# Minibinder designs against a Candidatus Nitrosacidococcus transcriptional regulator

The target was a DNA-binding transcriptional regulator from Candidatus Nitrosacidococcus, possibly a single domain of the full protein.

Target sequence: MLIVVYQKRKTMQLTQYTDYSIRVLIYLCIHDKQLATINEIAKSYHISRNHLGKIVHHLALSGYISTARGKGGGMRLSRSPEKIILGEVIRRTEGEIHLAECFSDLHNTCPISAFCQLKGVLYEARNSFFSVLDSYTLADIVKNECNLRCALPASTV

The site was a mostly helical, polar and basic surface, which an 83-residue minibinder approached with two helices.

Starting binder: GIPELRRLEREINRAYHAQYDETSAFLDELERRIRAERDPARRERLRRYRRRRDDEFADVGDGMMAAYWRVEARLEAARRAAA

Predicted starting complex, target first:
């Protein structure tokens, strides 16, 4: 079963999956001098190795990171941070973002959805959300690199 | 050949996602129980248990991902040979 990350609750938060995906990309961006391991990242953010395994697999499939197996293995960005568009990452990790029940043909129980102008307004809001995100790269969100490194120290030799 | 390798790739990916869904639900339930536990000693025992299970599940997932990438490497080699 191919499972797109799907959250049945109506929430305005990005999913944990998206949050962790962006955290991995940030870590690899600021610690780019050597390969990083899942254990290293899990320790730095205090998150499950199991969840990160899934994240890393998806990011590698999506072409954002390269992985190497074996001793001295790990992962690194496979694109320049200036070429990693935040909106693209979020689209790949969130799937469809439904601001209302009527965005889903399968789950819509609203009786006025065929006539509802609010649906159109909410579509515009979602498009504006991504329009903003499309204007930022990974490089833009890590420009305070020194402070980030202090909060996320790399593993020592 | 390529069709068989693609089918194997899909099967491994499907099995990985099923294993992940099951194991993440288990870990999420443990996290809820840890937050609800009032006794500090029991809470810490639950935390250690959750970390151990997380490592075990991650090791299984890593094995599945290694198998996936071996198949992907064979697919890439087969595509190059056909070009």
């Amino acid at each position: 079963m191919l499972i797109v990350v799907y959250q049945k609750r109506k929430t305005m938060q990005l999913t944990q999956y998206t949050d962790y995906s962006i955290r991995v990309l940030i870590y690899l961006c600021i610690h780019d001098k050597q390969l990083a391991t899942i254990n290293e990242i899990a320790k730095s953010y205090h998150i499950s190795r199991n969840h990160l395994g899934k994240i890393v697999h998806h990011l590698a499939l999506s072409g954002y990171i390269s992985t190497a197996r074996g001793k001295g293995g790990g992962m690194r960005l496979s694109r320049s941070p200036e070429k990693i568009i935040l909106g693209e990452v979020i689209r790949r990790t969130e799937g469809e973002i439904h601001l209302a029940e009527c965005f889903s043909d399968l789950h819509n129980t609203c009786p006025i959805s065929a006539f509802c102008q609010l649906k159109g307004v909410l579509y515009e809001a979602r498009n504006s959300f991504f329009s903003v995100l499309d204007s930022y790269t990974l490089a833009d969100i890590v420009k305070n690199e020194c402070n980030l490194r202090c909060a996320l120290p790399a593993s020592t030799v | 050949g390529i069709p068989e390798l693609r089918r194997l790739e899909r099967e491994i990916n499907r099995a990985y996602h099923a294993q992940y869904d099951e194991t993440s639900a288990f870990l999420d339930e443990l996290e809820r129980r840890i937050r609800a536990e009032r006794d500090p000693a029991r809470r810490e025992r639950l935390r250690r248990y959750r970390r151990r299970r997380d490592d075990e599940f991650a090791d299984v997932g890593d094995g599945m991902m290694a198998a996936y990438w071996r198949v992907e490497a064979r697919l890439e080699a087969a595509r190059r040979a056909a070009a």

On the target, R49, N50, H51, G53, K54, H57, A60 and L61 lay in helices, with S48 and R69 in loops. All structures and changes in binding described here came from computer prediction, with nothing measured at the bench. Each set of swaps was made on the best design up to that point, called the working design.

## 1. E31K, R50Y and R53K

With E31K in helix 1 and R50Y and R53K in helix 2, the design scored above the starting binder. None of the original residues had a lasting contact with the target, and neither did the new lysines. The binder's Y50 only grazed target S48, so the contacts did little to explain the gain. All three swaps were carried forward.

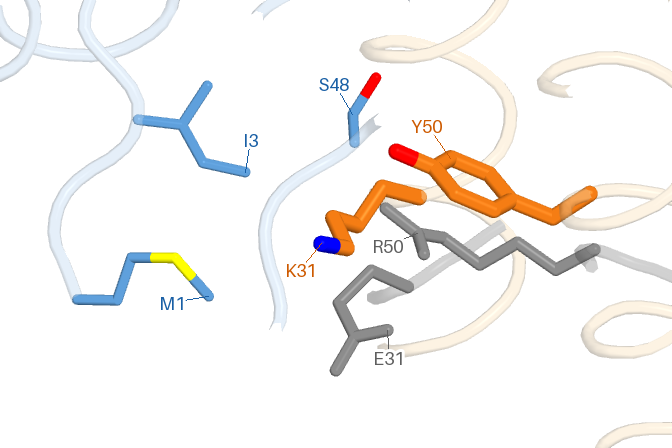
E31K and R50Y near target M1, I3 and S48, with old side chains in gray, new ones in orange and target residues in blue. Here and below, any dashes link polar atoms that lie close in one sampled model; the description keeps to bonds found in a majority of the models.

## 2. R32I, F57S and A66Q

Computed binding fell sharply with R32I, F57S and A66Q, and they were dropped. In helix 2, the binder's F57 had rested against target N50, which serine hardly reached. Binder T23 and A58 also lost their contacts with N50, and binder D62 lost its salt bridge to target R49. The ring may have supported this whole patch, since binder position 32 stayed clear of the target and position 66 only brushed target R69 before and after.

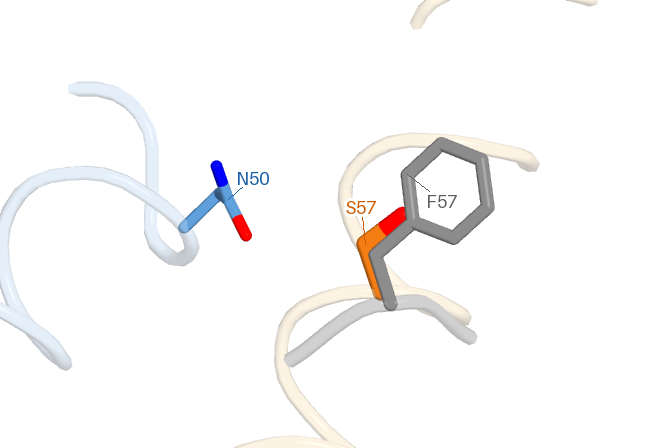
F57S beside target N50.

## 3. D54N, D62W and W69Y

The helix 2 swaps D54N, D62W and W69Y scored far below the working design, leaving no reliably predicted complex. The binder's D54 had hydrogen-bonded to target S48 and the backbone of R49 and N50. Binder D62 had paired with target R49, and binder W69 had covered target A60 and L61. Removing acids near an arginine was a plausible cause, but the smaller ring at 69 could also have contributed.

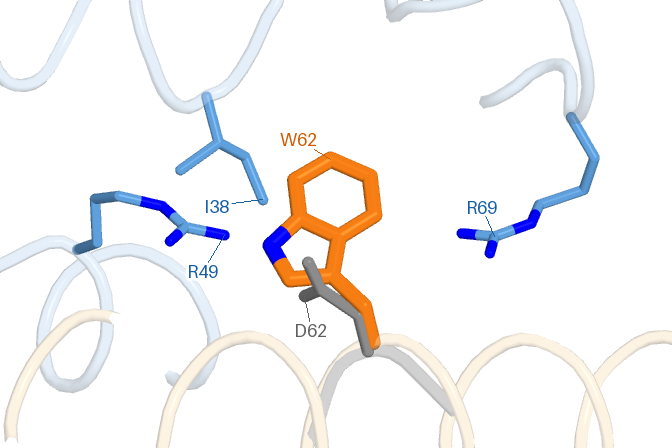
D62W laid onto the earlier design's pose, with target I38, R49 and R69.

## 4. Y20F, A58W and G61D

Combining Y20F in helix 1 with A58W and G61D in helix 2 was computed to be highly unfavorable, and the binder's placement became uncertain. Its Y20 had lain against target N50, H51 and K54, with a hydrogen bond to H51 that phenylalanine's side chain cannot make. Binder A58 had fitted against target R49 and N50, probably with too little room for tryptophan. Binder G61 had made no regular contact, though aspartate added bulk and charge nearby.

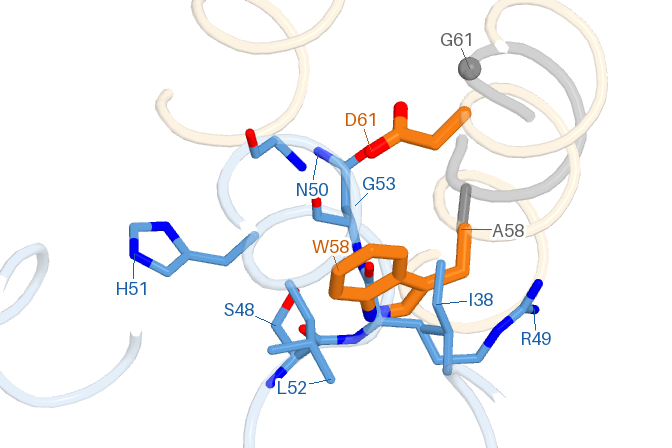
A58W and G61D superimposed on the earlier design's pose, beside target residues S48 through K54.

## 5. R47E and M65L

Computed binding went up with R47E and M65L, both in helix 2. Binder position 47 stayed off the target. Leucine at 65 leaned on target H57 as methionine had, and the binder's W69 now reached that histidine too. The less flexible leucine may have organized this patch, while R47E may have suited the basic site by making the binder more negative. The two effects were not separated, and both swaps joined the working design.

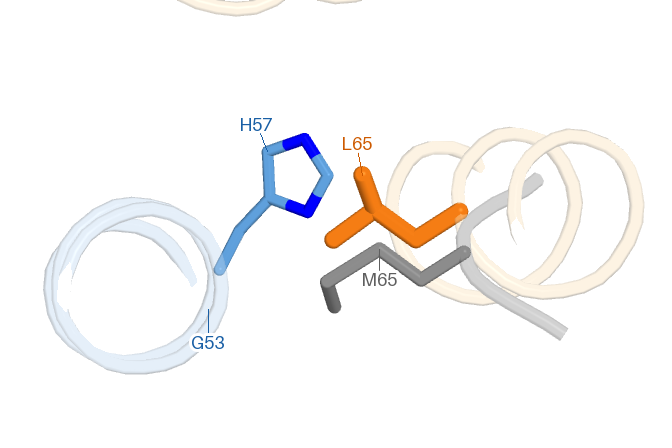
M65L with target G53 and H57.

## 6. Y20D and L27E

Y20D and L27E in helix 1 were expected to hurt badly, and no dependable binding position emerged. The binder's Y20 had supplied a broad ring against target H51 and K54 and a hydrogen bond to H51, while its L27 had touched target N50. Both swaps traded nonpolar surface for a carboxylate, which is costly to shield from water. A basic site apparently did not welcome acids everywhere.

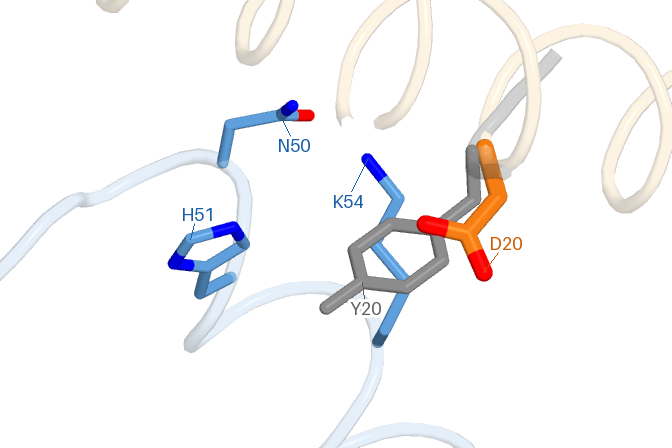
Y20D facing target N50, H51 and K54.

## 7. Y50D, D54Y and F57Y

The design carrying Y50D, D54Y and F57Y scored well below the working design and could not be placed with confidence. Of these helix 2 residues, Y50 had only skimmed target S48, and F57 had met target N50. The binder's D54 had the most to lose: its small carboxylate accepted hydrogen bonds from target S48 and the backbone of R49 and N50, an arrangement a bulky tyrosine was unlikely to reproduce.

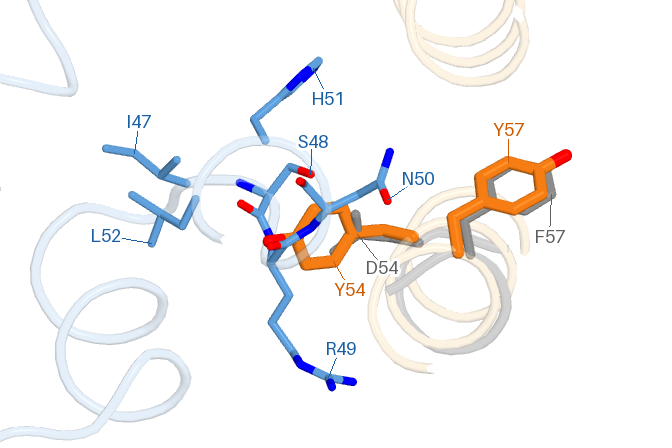
D54Y and F57Y laid onto the earlier design's pose, with target residues I47 through L52.

## 8. F57T and Y68W

F57T and Y68W in helix 2 lowered computed binding and were not kept. The binder's T57 formed a hydrogen bond to target N50 in place of the phenylalanine's contact. Its W68 lay against target H57 and L61, just as tyrosine had. The contacts alone did not explain the decline, although an exposed hydrogen bond may have been a poor trade for an aromatic ring.

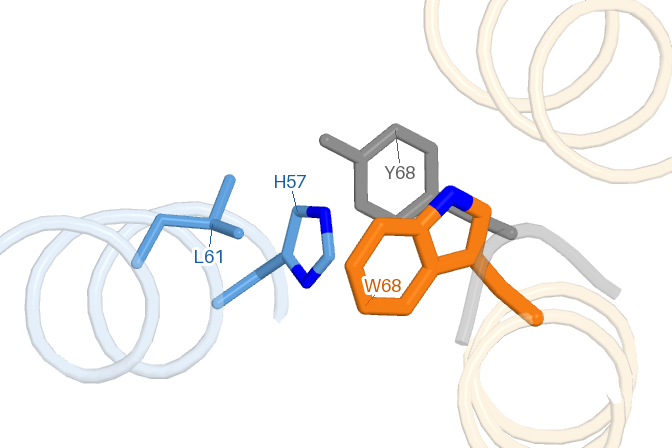
Y68W against target H57 and L61.

## 9. Y16Q and D59W

Swapping in Y16Q and D59W was computed to be very unfavorable, with no trustworthy complex. In helix 1, the binder's Y16 had pressed against target K54 and hydrogen-bonded to its backbone. In helix 2, D59 had formed a salt bridge with target R49. Glutamine lacked the ring and tryptophan lacked the charge, so either could have been responsible.

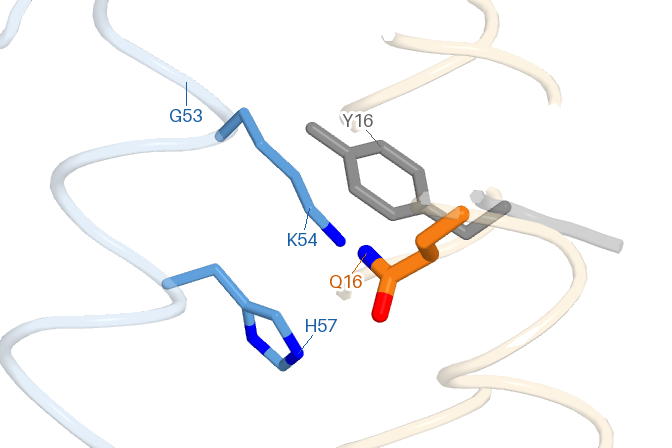
Y16Q near target G53, K54 and H57.

## 10. H17E and D54N

Computed binding went down steeply with H17E and D54N. In helix 1, the binder's H17 had simply touched target K54, whereas glutamate formed a salt bridge with it and a hydrogen bond to target H58. The binder's N54, however, retained only the backbone hydrogen bond to target N50. Binder D28 also lost a hydrogen bond to target H51, and binder F57 came away from N50. Damage around position 54 seemed to outweigh the new salt bridge, and both swaps were discarded.

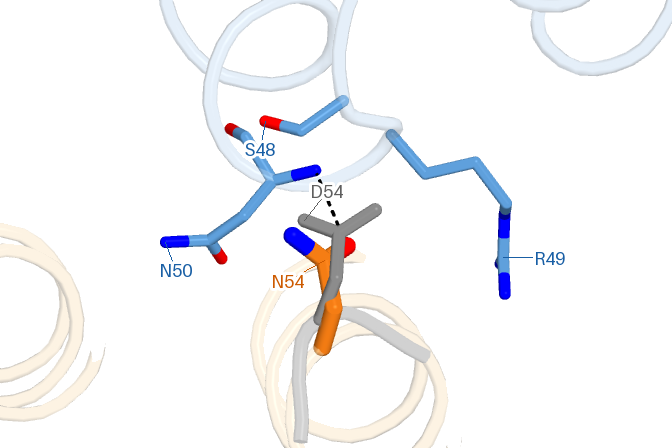
D54N beside target S48, R49 and N50.

## 11. L27M, D55E and F57Y

L27M, D55E and F57Y together scored below the working design. These conservative swaps each loosened a contact. The binder's M27 no longer held against target N50, its E55 brushed target R49 without the former salt bridge, and its Y57 scarcely met N50. This end of the site appeared sensitive to side-chain length and shape as well as chemical class.

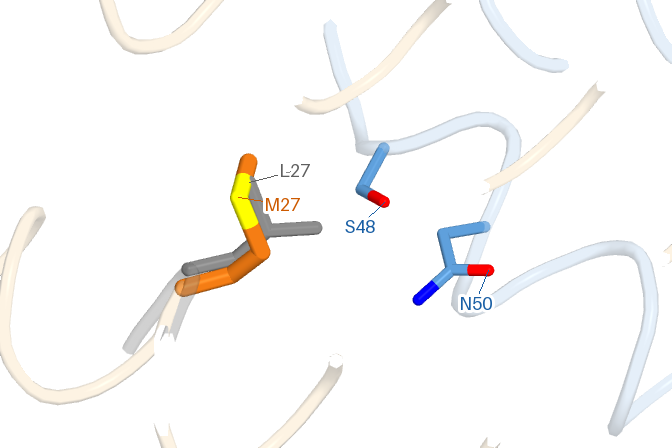
L27M near target S48 and N50.

## 12. Y50R and D54E

Y50R and D54E in helix 2 were expected to hurt severely, and the complex was no longer predicted with confidence. Y50R gave up only a glancing contact with target S48 and restored the starting residue, which had been compatible with a bound model. That made D54E the likelier cause. It kept the charge, but its extra carbon may have pushed the carboxylate out of register with target S48 and the backbone of R49 and N50.

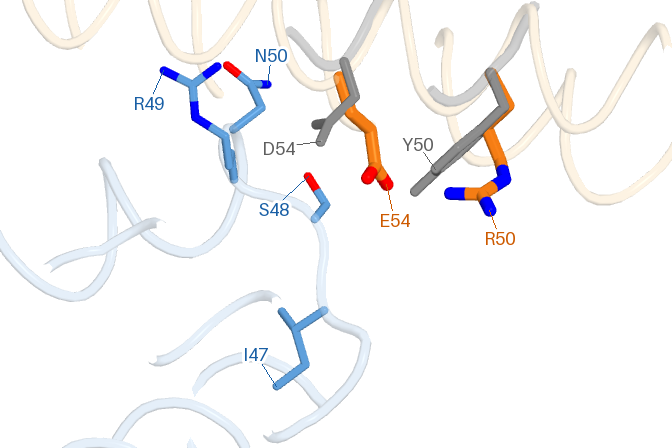
D54E and Y50R overlaid on the earlier design's pose, with target I47, S48, R49 and N50.

## 13. S24G, Y50A and D54E

S24G, Y50A and D54E also sent computed binding far down, with no settled binding position. The binder's S24 had only brushed target N50 and H51, though glycine could have weakened helix 1. Glutamate at binder position 54 had now fared badly alongside both a large and a small residue at 50, strengthening the inference that aspartate's length mattered.

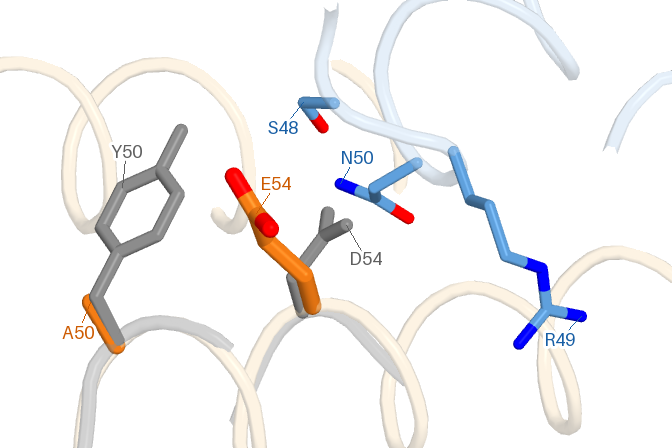
D54E and Y50A laid onto the earlier design's pose, with target S48, R49 and N50.

## 14. D28E and D54Q

The pair D28E and D54Q scored far below the working design and gave no credible placement. In helix 1, the binder's D28 had hydrogen-bonded to target H51, and a longer acid may have overshot it. Glutamine at binder position 54 changed both the length and the charge of the residue that had held the target's S48 to N50 segment.

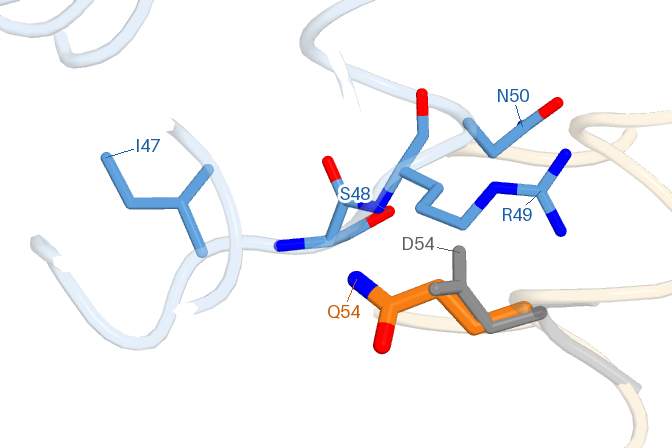
D54Q beside target I47, S48, R49 and N50.

## 15. N13Q and H17D

N13Q and H17D in helix 1 were computed to be favorable, and both entered the working design. The binder's N13 had hardly reached target H57, but the longer glutamine hydrogen-bonded to it. Binder D17 turned a simple contact with target K54 into a salt bridge. Glutamate had made that bridge in design 10, but this time the binder's D54 was intact. Either new interaction, or both, could have supplied the gain.

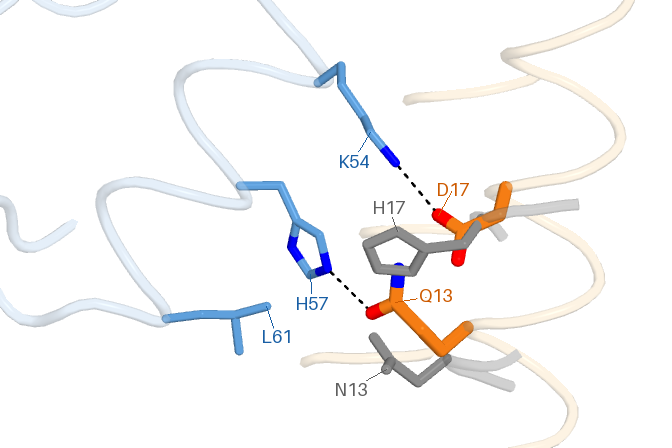
N13Q and H17D with target K54, H57 and L61.

## 16. A58Q and R70T

With A58Q and R70T in helix 2, computed binding went down, and neither was kept. Binder position 70 was off the interface throughout. Unlike alanine, the binder's Q58 touched target R49 but not N50. Binder D59 and D62 lost their salt bridges to R49, and D62 paired with target R69 instead. The larger residue at 58 probably displaced R49 from its acidic partners.

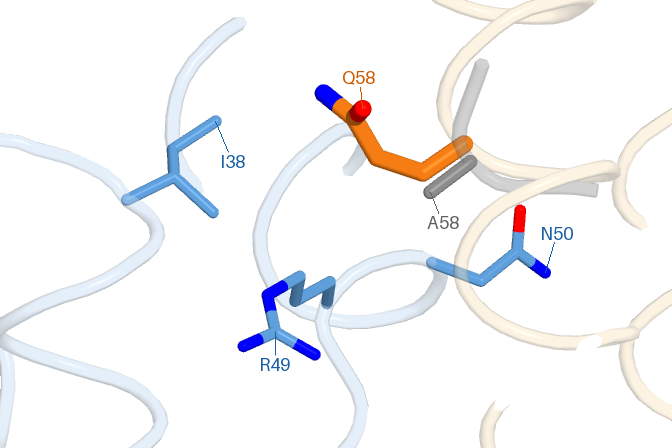
A58Q with target I38, R49 and N50.

## 17. D28E and A58D

D28E and A58D were expected to hurt greatly, leaving the binder without a reliable position. D28E again altered the hydrogen-bond partner of target H51. A58D put a charged group where a methyl had nestled against target R49 and N50. Even next to an arginine, that space may have been too tight for an acid, although D28E could also account for the result.

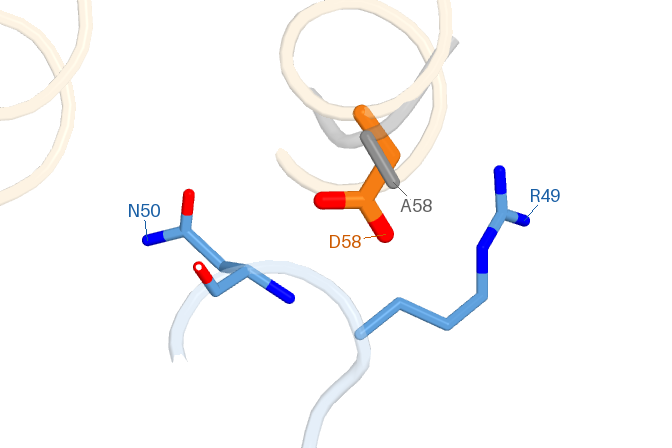
A58D beside target R49 and N50.

## The final design and what the target wants

Design 15 was the best overall, carrying N13Q, H17D, E31K, R47E, R50Y, R53K and M65L. It scored far above the starting binder, and its interface was predicted with confidence.

Final binder: GIPELRRLEREIQRAYDAQYDETSAFLDELKRRIRAERDPARRERLERYYRRKDDEFADVGDGMLAAYWRVEARLEAARRAAA

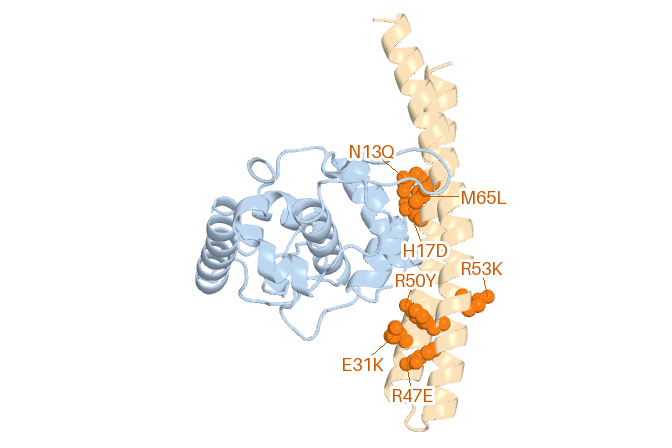
The whole final complex, with the target in pale blue, the binder in pale orange and side chains that differ from the start as orange spheres.

Because swaps always came in groups, preferences at single positions remained inferences. The predictions most consistently favored aspartate at binder position 54, facing target S48 and the backbone of R49 and N50. Every design with asparagine, glutamate, glutamine or tyrosine there scored far lower. They also favored binder D55, D59 and D62 around target R49, with a small alanine at 58 to leave it room. Target N50 was served by a hydrogen bond from binder T23 and nonpolar contact from L27. Binder F57 seemed worth keeping too, although it was not among the final design's main contacts.

Around target H51 and K54, the predictions favored binder tyrosines at 16 and 20, aspartate at 28 as a hydrogen-bond partner for H51, and aspartate at 17 to pair with K54. For target H57, A60 and L61, they favored a nonpolar and aromatic cover of binder L65, Y68 and W69, with Q13 and W69 hydrogen-bonding to H57.

The changes they argued against were lengthening or neutralizing the aspartates near target S48 and R49, enlarging binder position 58, and replacing the binder's ring and leucine contacts with acids or other polar side chains.